# Antibody mutations against a DUF7683 domain-containing protein

The target is a DUF7683 domain-containing protein, possibly one domain of a longer chain. Its site spans several strands and neighbouring loops, and the binder is an antibody Fv.

Target sequence: MKIIRVLEVWEKGMEGGFVGTLPLSNELPLDFLYSLFAAEQDKPDPEMKLSYLLDEARLEALQPFVEQAVDFSQFDYILSAHGVPDYE

Starting Fv: VH: QVQLQESGPGLVKPSQTLSLTCSFSGFSLDTDDVAVGWIRQPSGKGLEWLAHINVADGAYYNPSLKSRLTISKDTSKNQVSLKITSVTAADTAVYFCAREDLEERSFDSWGQGTLVTVSS VL: DIQMTQSTSSLSASVGDRVTITCRASQSIENYLNWYQQKPGKAVKLLIYWASYLESGVPSRFSGSGSGTDYTLTISSLQQEDFATYFCQQGITIRATFGQGTKLEIK

The two are predicted to dock like this:
Amino acid sequence: MKIIRVLEVWEKGMEGGFVGTLPLSNELPLDFLYSLFAAEQDKPDPEMKLSYLLDEARLEALQPFVEQAVDFSQFDYILSAHGVPDYE
Amino acid sequence: QVQLQESGPGLVKPSQTLSLTCSFSGFSLDTDDVAVGWIRQPSGKGLEWLAHINVADGAYYNPSLKSRLTISKDTSKNQVSLKITSVTAADTAVYFCAREDLEERSFDSWGQGTLVTVSS
Amino acid sequence: DIQMTQSTSSLSASVGDRVTITCRASQSIENYLNWYQQKPGKAVKLLIYWASYLESGVPSRFSGSGSGTDYTLTISSLQQEDFATYFCQQGITIRATFGQGTKLEIK
Repeated sequence: MKIIRVLEVWEKGMEGGFVGTLPLSNELPLDFLYSLFAAEQDKPDPEMKLSYLLDEARLEALQPFVEQAVDFSQFDYILSAHGVPDYE
Repeated sequence: QVQLQESGPGLVKPSQTLSLTCSFSGFSLDTDDVAVGWIRQPSGKGLEWLAHINVADGAYYNPSLKSRLTISKDTSKNQVSLKITSVTAADTAVYFCAREDLEERSFDSWGQGTLVTVSS
Repeated sequence: DIQMTQSTSSLSASVGDRVTITCRASQSIENYLNWYQQKPGKAVKLLIYWASYLESGVPSRFSGSGSGTDYTLTISSLQQEDFATYFCQQGITIRATFGQGTKLEIK
């Protein structure tokens, strides 16, 4: 089982509809990602498997790892980890 | 061995708060990378996801029930609770709790369900 | 939200038949599609995760396939114990959604 990281894209307010996912580059270092969410690690999530609603600063910090332009003014973003099976 | 069991009041009057408890064993909602979720099924209808709570106290809710839902956990008792306020006949259903794998987002273990009827 | 549609609400089949149940998502779910079996009075059972992977203990006559928006569950040779209701569920978002179910009945 391999972890792939995506941004879930939602219409603003989270009561709105799901728009889609944006893949994050597999070059995103886990240590960088963990440090970005250090304030949320009262109960540690060392593999960053939980979902996290992003503020603007964190979204901007992740922009280099997303090919698509992000737009915090129009959308809310959730960092998510998805498991994919290893190839055969 | 993973096991989950729901308990609830059976009968609730309209406008009251419905309280449900999920008791589980064989995993820890304090250390394992899982969540416990609630799913309901009205008679003769499909499954409707309501909420889940994860190891880090992250709680997520079905927006169609707006703010009527509150999920909480007590890890010392291996329990998860769900409250639904201001119930109506539309809340009559079998209520399931289930363990969710956070990578697959699949519900890999389910309780047998508990029927809750909302009636005067 | 992502709507999950099972276009057939019930199917009739005989033991030994090959049965296919379909599920369509309102937008791409990238193989994050799970299948469940429900029998009256019993806990719901996970059969297939990630579109095509068998859960431990599930008989090999069950298989899943599909991609994007269109997914199928296949039972290659129907057994007496397979008469049940089958649900699909998307796992691409934190807010899970289920199909309305397909009831498989004995003919």

Every structure here, and every gain, loss or tie, is estimated by computation rather than measured. Numbering is sequential along each chain. Antibody residues are marked heavy or light; unmarked residues are the target's. The reference is the best design so far, initially the starting Fv.

## Trial 1

Problem: Heavy Ala56 grazes Lys43 and Leu50, while light Ile92 rests against Thr21 and makes a backbone hydrogen bond to His82. What does heavy A56D/light I92K do?

Solution: It ranks far worse, with no reliable pose. Either new charge may be costly to bury.

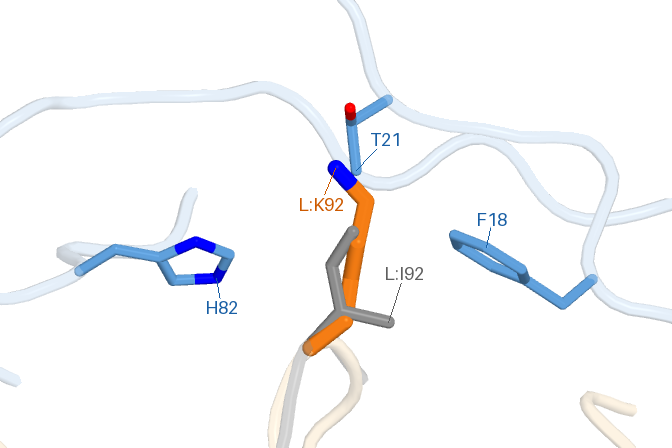
Light I92K overlaid on the reference pose, with the old side chain gray, the new orange, and target Phe18, Thr21 and His82 blue. Dashes in these pictures mark polar contacts in a single prediction; the discussion ignores those that don't recur across predictions.

## Trial 2

Problem: Heavy Arg105, in CDR-H3, forms a salt bridge with Glu8 and hydrogen bonds with Ser51 and Ser80. How does heavy R105S fare?

Solution: It is predicted to be neutral and is not kept. Serine hydrogen-bonds to His82 instead, suggesting that arginine's contacts contribute little overall.

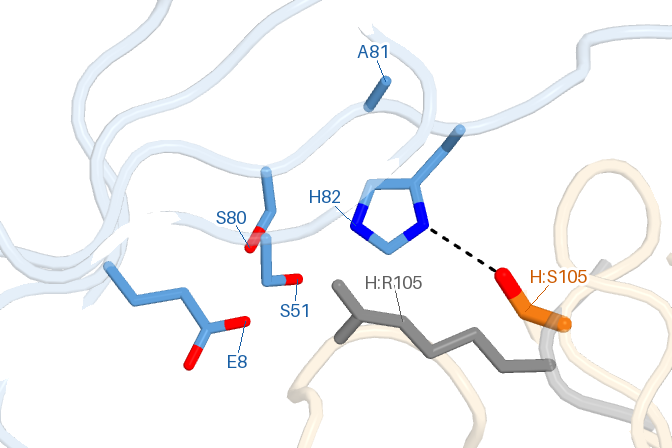
Heavy R105S with Glu8, Ser51, Ser80 and His82.

## Trial 3

Problem: Heavy Asp32, in CDR-H1, has no lasting target contact; light Ile92, in CDR-L3, meets Thr21 and His82. What follows from heavy D32G/light I92F?

Solution: A large predicted gain makes this the reference. Phenylalanine keeps the backbone bond and lies against Phe18, Thr21 and His82, while glycine skims Pro44, Asp45, Lys49 and Leu50. Heavy Asp30 loses its salt bridge to Lys43. Broader aromatic packing may help, as may removing a charge near Asp45, but the effects cannot be separated.

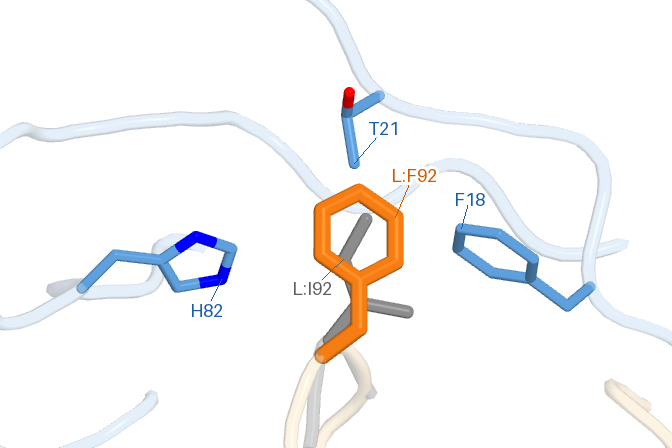
Light I92F with Phe18, Thr21 and His82.

## Trial 4

Problem: Heavy Tyr60 contacts Ile78 and Ser51, hydrogen-bonding to the latter's backbone. Light Arg95 lies against Trp10 and bonds to the Met14 and Gly16 backbones. How does heavy Y60L/light R95E compare?

Solution: The modelled interface deteriorates. Leucine makes no persistent contact and glutamate only brushes Trp10, so either mutation could be responsible.

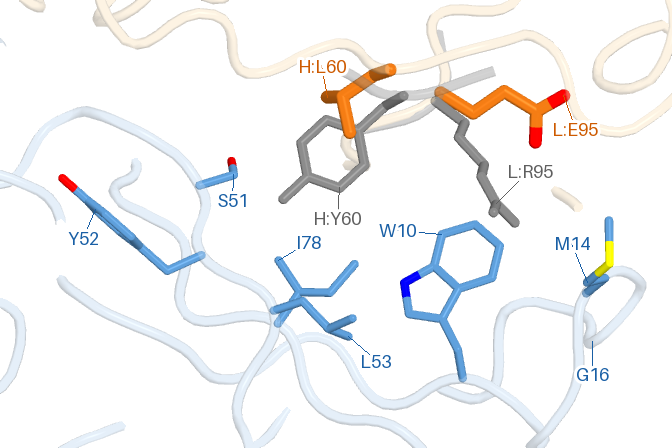
Heavy Y60L/light R95E with Trp10, Met14, Gly16, Ser51 and Ile78.

## Trial 5

Problem: Heavy Asn54, in CDR-H2, sits against Leu50. What happens with heavy N54F?

Solution: It is predicted to be strongly deleterious. Phenylalanine still meets Leu50, but heavy Asp33 loses its salt bridge to Lys49, perhaps because the ring displaces its neighbours.

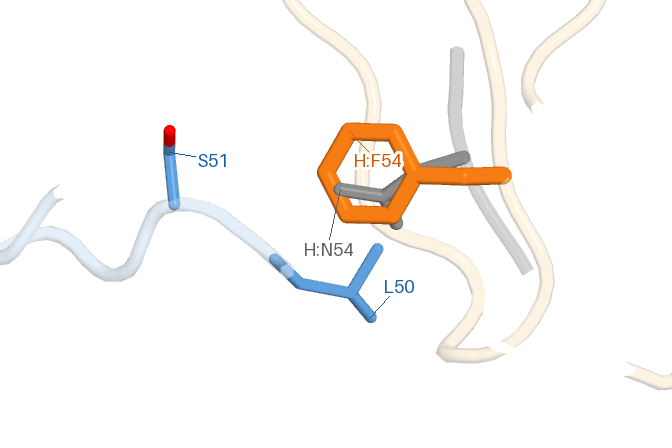
Heavy N54F with Leu50 and Ser51.

## Trial 6

Problem: Heavy Gly32 skims the loop carrying Lys49, and heavy Asn54 contacts Leu50. Where does heavy G32S/N54K rank?

Solution: It ranks far worse, and its placement is uncertain. Space beside this loop may be tight, although neither mutation is isolated.

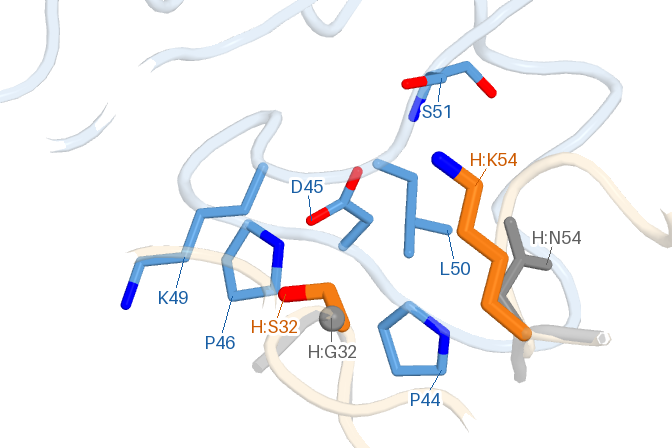
Heavy G32S/N54K overlaid on the reference pose, with Pro44, Asp45, Lys49 and Leu50.

## Trial 7

Problem: Light Ile94, in CDR-L3, nestles against Glu8 and Ser51, its backbone bonding to Glu8. What is the effect of light I94K?

Solution: The variant is far less likely to bind, by the model, and has no dependable pose. Despite the nearby glutamate, this position seems to suit nonpolar packing better than a positive charge.

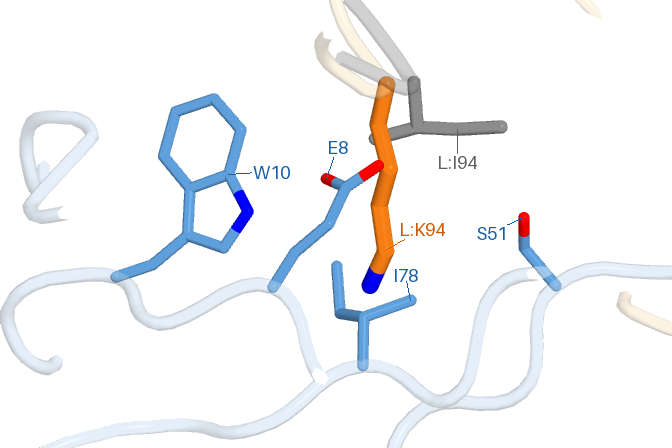
Light I94K overlaid on the reference pose, with Glu8, Trp10, Ser51 and Ile78.

## Trial 8

Problem: Heavy Tyr60, in CDR-H2, contacts Ser51 and Ile78 and bonds to the Ser51 backbone. What does heavy Y60W do?

Solution: The modelled interface improves, and this becomes the reference. Tryptophan gives up the hydrogen bond but covers Ser51, Tyr52, Leu53 and Ile78. Its wider ring probably more than repays the lost bond.

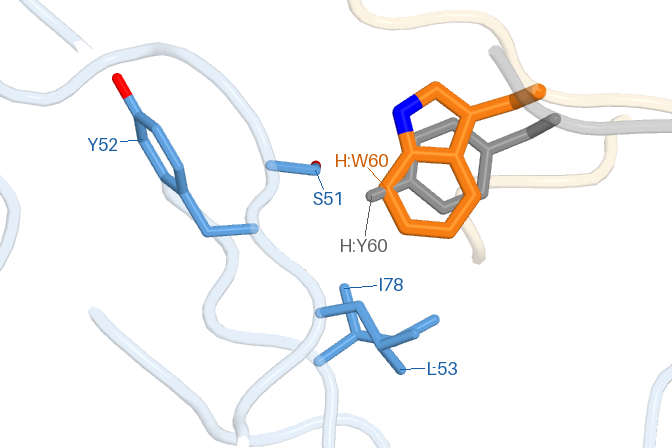
Heavy Y60W with Ser51, Tyr52, Leu53 and Ile78.

## Trial 9

Problem: Heavy Leu102 grazes Leu50 and Ala81; light Thr93 contacts Trp10 and Phe18. How does heavy L102H/light T93L fare?

Solution: The predicted loss is large. Histidine meets Lys49 and Leu50 and bonds to the Lys49 backbone, and leucine adds Glu8, while light Phe92 leaves Phe18. These contacts do not readily explain the drop.

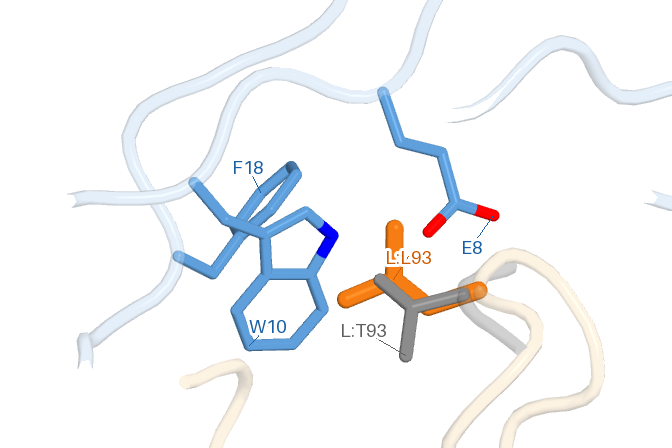
Light T93L with Glu8, Trp10 and Phe18.

## Trial 10

Problem: Light Gln27, in CDR-L1, rests on Phe18. What comes of light Q27W?

Solution: It ranks about the same, so the reference stands. Tryptophan also reaches Val19 and Gly20, but heavy Glu103 loses its packing against Lys49, possibly offsetting this.

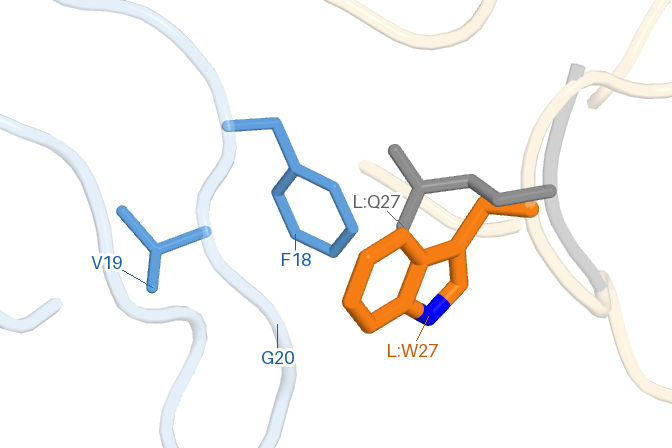
Light Q27W with Phe18, Val19 and Gly20.

## Trial 11

Problem: Light Tyr53, in CDR-L2, lies against Pro85. How does light Y53F compare?

Solution: The mutation is predicted to be neutral and is set aside. The ring still meets Pro85, so the hydroxyl appears dispensable.

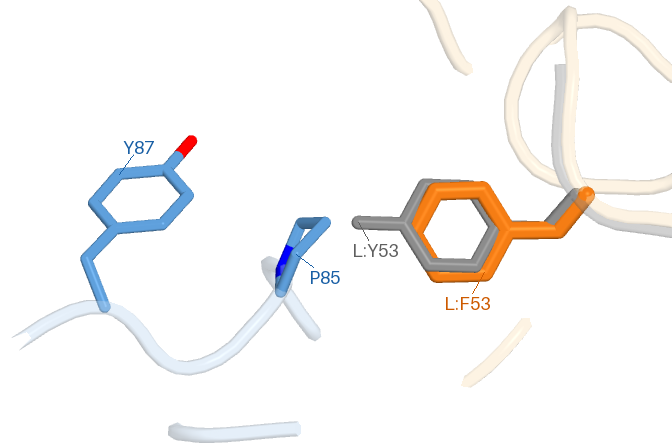
Light Y53F with Pro85 and Tyr87.

## Trial 12

Problem: Heavy Val55 contacts Lys43, and heavy Leu102 brushes Leu50 and Ala81. What happens with heavy V55T/L102W?

Solution: It roughly ties with the reference, which stays. Tryptophan spreads over Met1, Ile3, Lys49 and Ala81 through Gly83, but threonine only grazes Lys43 and Leu50, and heavy Glu103 loses its salt bridge to Lys49. The changes may cancel.

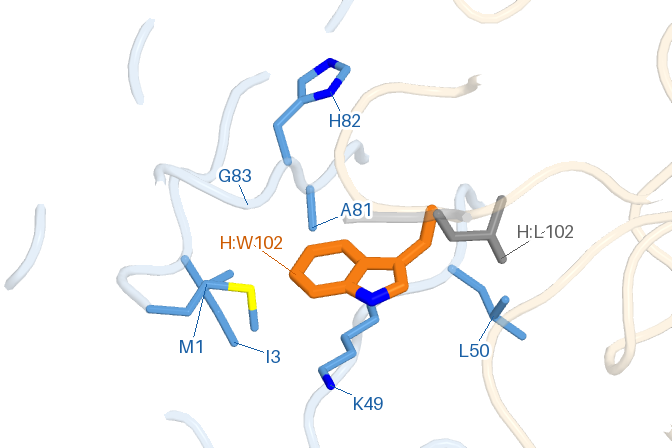
Heavy L102W with Met1, Ile3, Lys49 and Ala81 through Gly83.

## Trial 13

Problem: Heavy Ala56 lightly touches Glu40, Lys43 and Leu50, while light Arg95 rests on Trp10. Where does heavy A56D/light R95Q rank?

Solution: It ranks far worse, without a trustworthy pose. Both pairs containing heavy A56D behave this way, which casts suspicion on an aspartate near Glu40, though losing arginine could also matter.

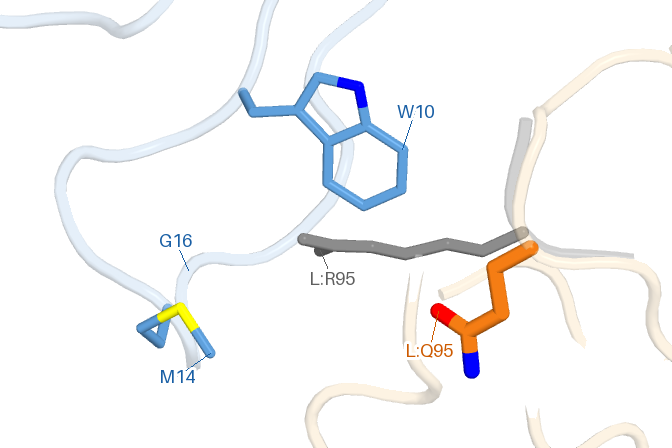
Light R95Q overlaid on the reference pose, with Trp10, Met14 and Gly16.

## Trial 14

Problem: Heavy Trp60 covers Ser51, Tyr52, Leu53 and Ile78. What follows from heavy W60I?

Solution: The modelled interface deteriorates sharply. Isoleucine, like leucine earlier, holds no lasting contact. Hydrophobicity alone seems insufficient without the reach of an aromatic ring.

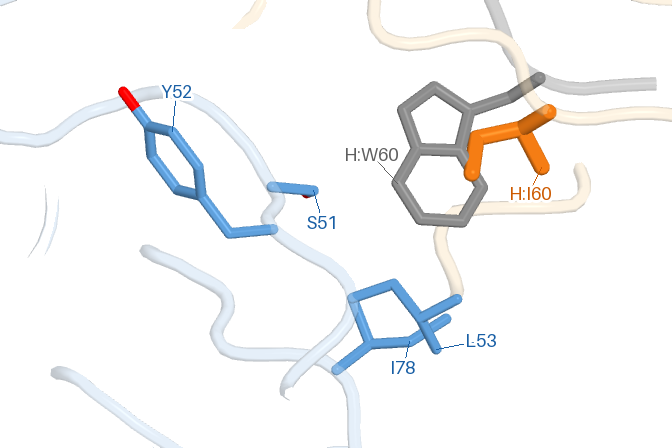
Heavy W60I with Ser51, Tyr52, Leu53 and Ile78.

## Trial 15

Problem: Light Gln27 touches Phe18; light Tyr32 contacts His82 and Gly83, bonding to the latter's backbone. What does light Q27Y/Y32S do?

Solution: The pair is predicted to be neutral and is not kept. The new tyrosine adds Gly20 and a hydrogen bond to the Thr21 backbone. That may balance serine's loss of contact and light Phe92's loss of its Phe18 packing and His82 bond.

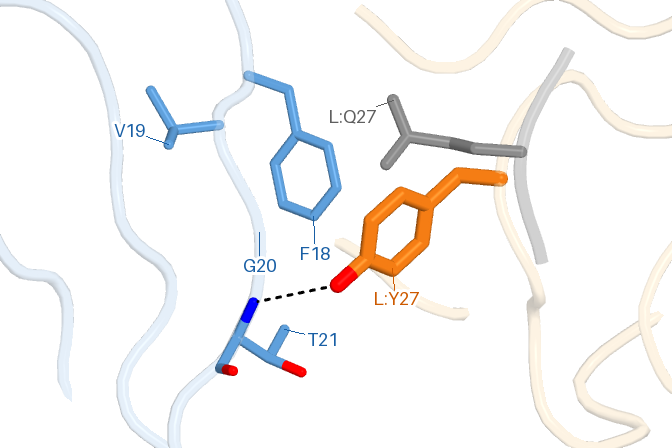
Light Q27Y with Phe18, Gly20 and Thr21.

## Trial 16

Problem: Heavy Arg105 now pairs with Glu8, bonds to the Ala81 backbone and touches His82. How does heavy R105W fare?

Solution: It is predicted to be beneficial and becomes the reference. Tryptophan keeps the Ala81 bond and lies along Ser80, Ala81 and His82, although light Tyr32 loses its Gly83 bond and light Phe92 its His82 packing. As serine was also tolerated, covering this strand probably matters more than the salt bridge.

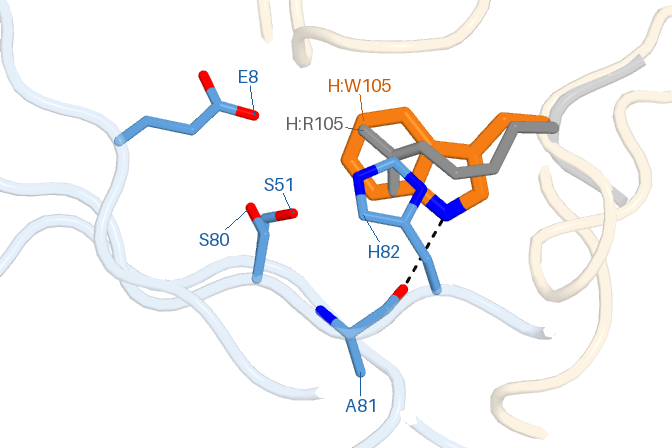
Heavy R105W with Glu8, Ser80, Ala81 and His82.

## What the target wants

The best design carries heavy D32G/Y60W/R105W and light I92F, and ranks far better than the start.

Final Fv: VH: QVQLQESGPGLVKPSQTLSLTCSFSGFSLDTGDVAVGWIRQPSGKGLEWLAHINVADGAWYNPSLKSRLTISKDTSKNQVSLKITSVTAADTAVYFCAREDLEEWSFDSWGQGTLVTVSS VL: DIQMTQSTSSLSASVGDRVTITCRASQSIENYLNWYQQKPGKAVKLLIYWASYLESGVPSRFSGSGSGTDYTLTISSLQQEDFATYFCQQGFTIRATFGQGTKLEIK

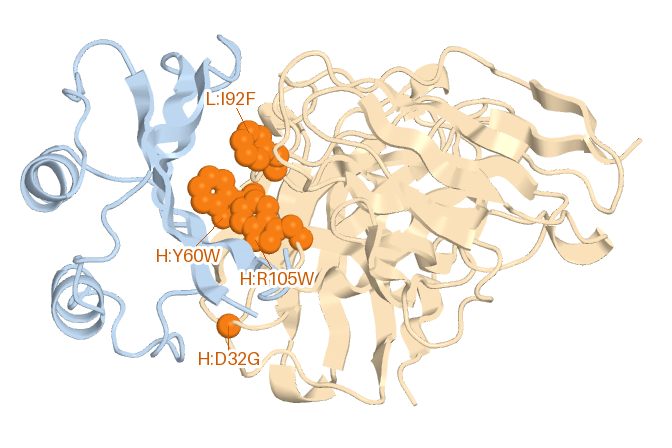
The final complex, with the target pale blue, the antibody pale orange and the mutated side chains as orange spheres.

The predictions favor tryptophan at heavy 60, over Ser51 through Leu53 and Ile78, and at heavy 105, along Ser80 through His82. They also favor phenylalanine at light 92, against Phe18 and Thr21, with glycine at heavy 32, though only as a pair tested together.

Around these, they favor keeping compact heavy Asn54 against Leu50 and nonpolar light Ile94 against Glu8 and Ser51. Less direct evidence supports light Arg95 on Trp10 and the acidic heavy Asp33 and heavy Glu103 beside Lys49. Light 27 and light 53 accept the aromatic replacements tried, without predicted gain.

The predictions disfavor aliphatic side chains at heavy 60, bulk at heavy 54 and lysine at light 94. Aspartate at heavy 56, lysine at light 92 and heavy L102H/light T93L are also suspect, on evidence from paired mutations only.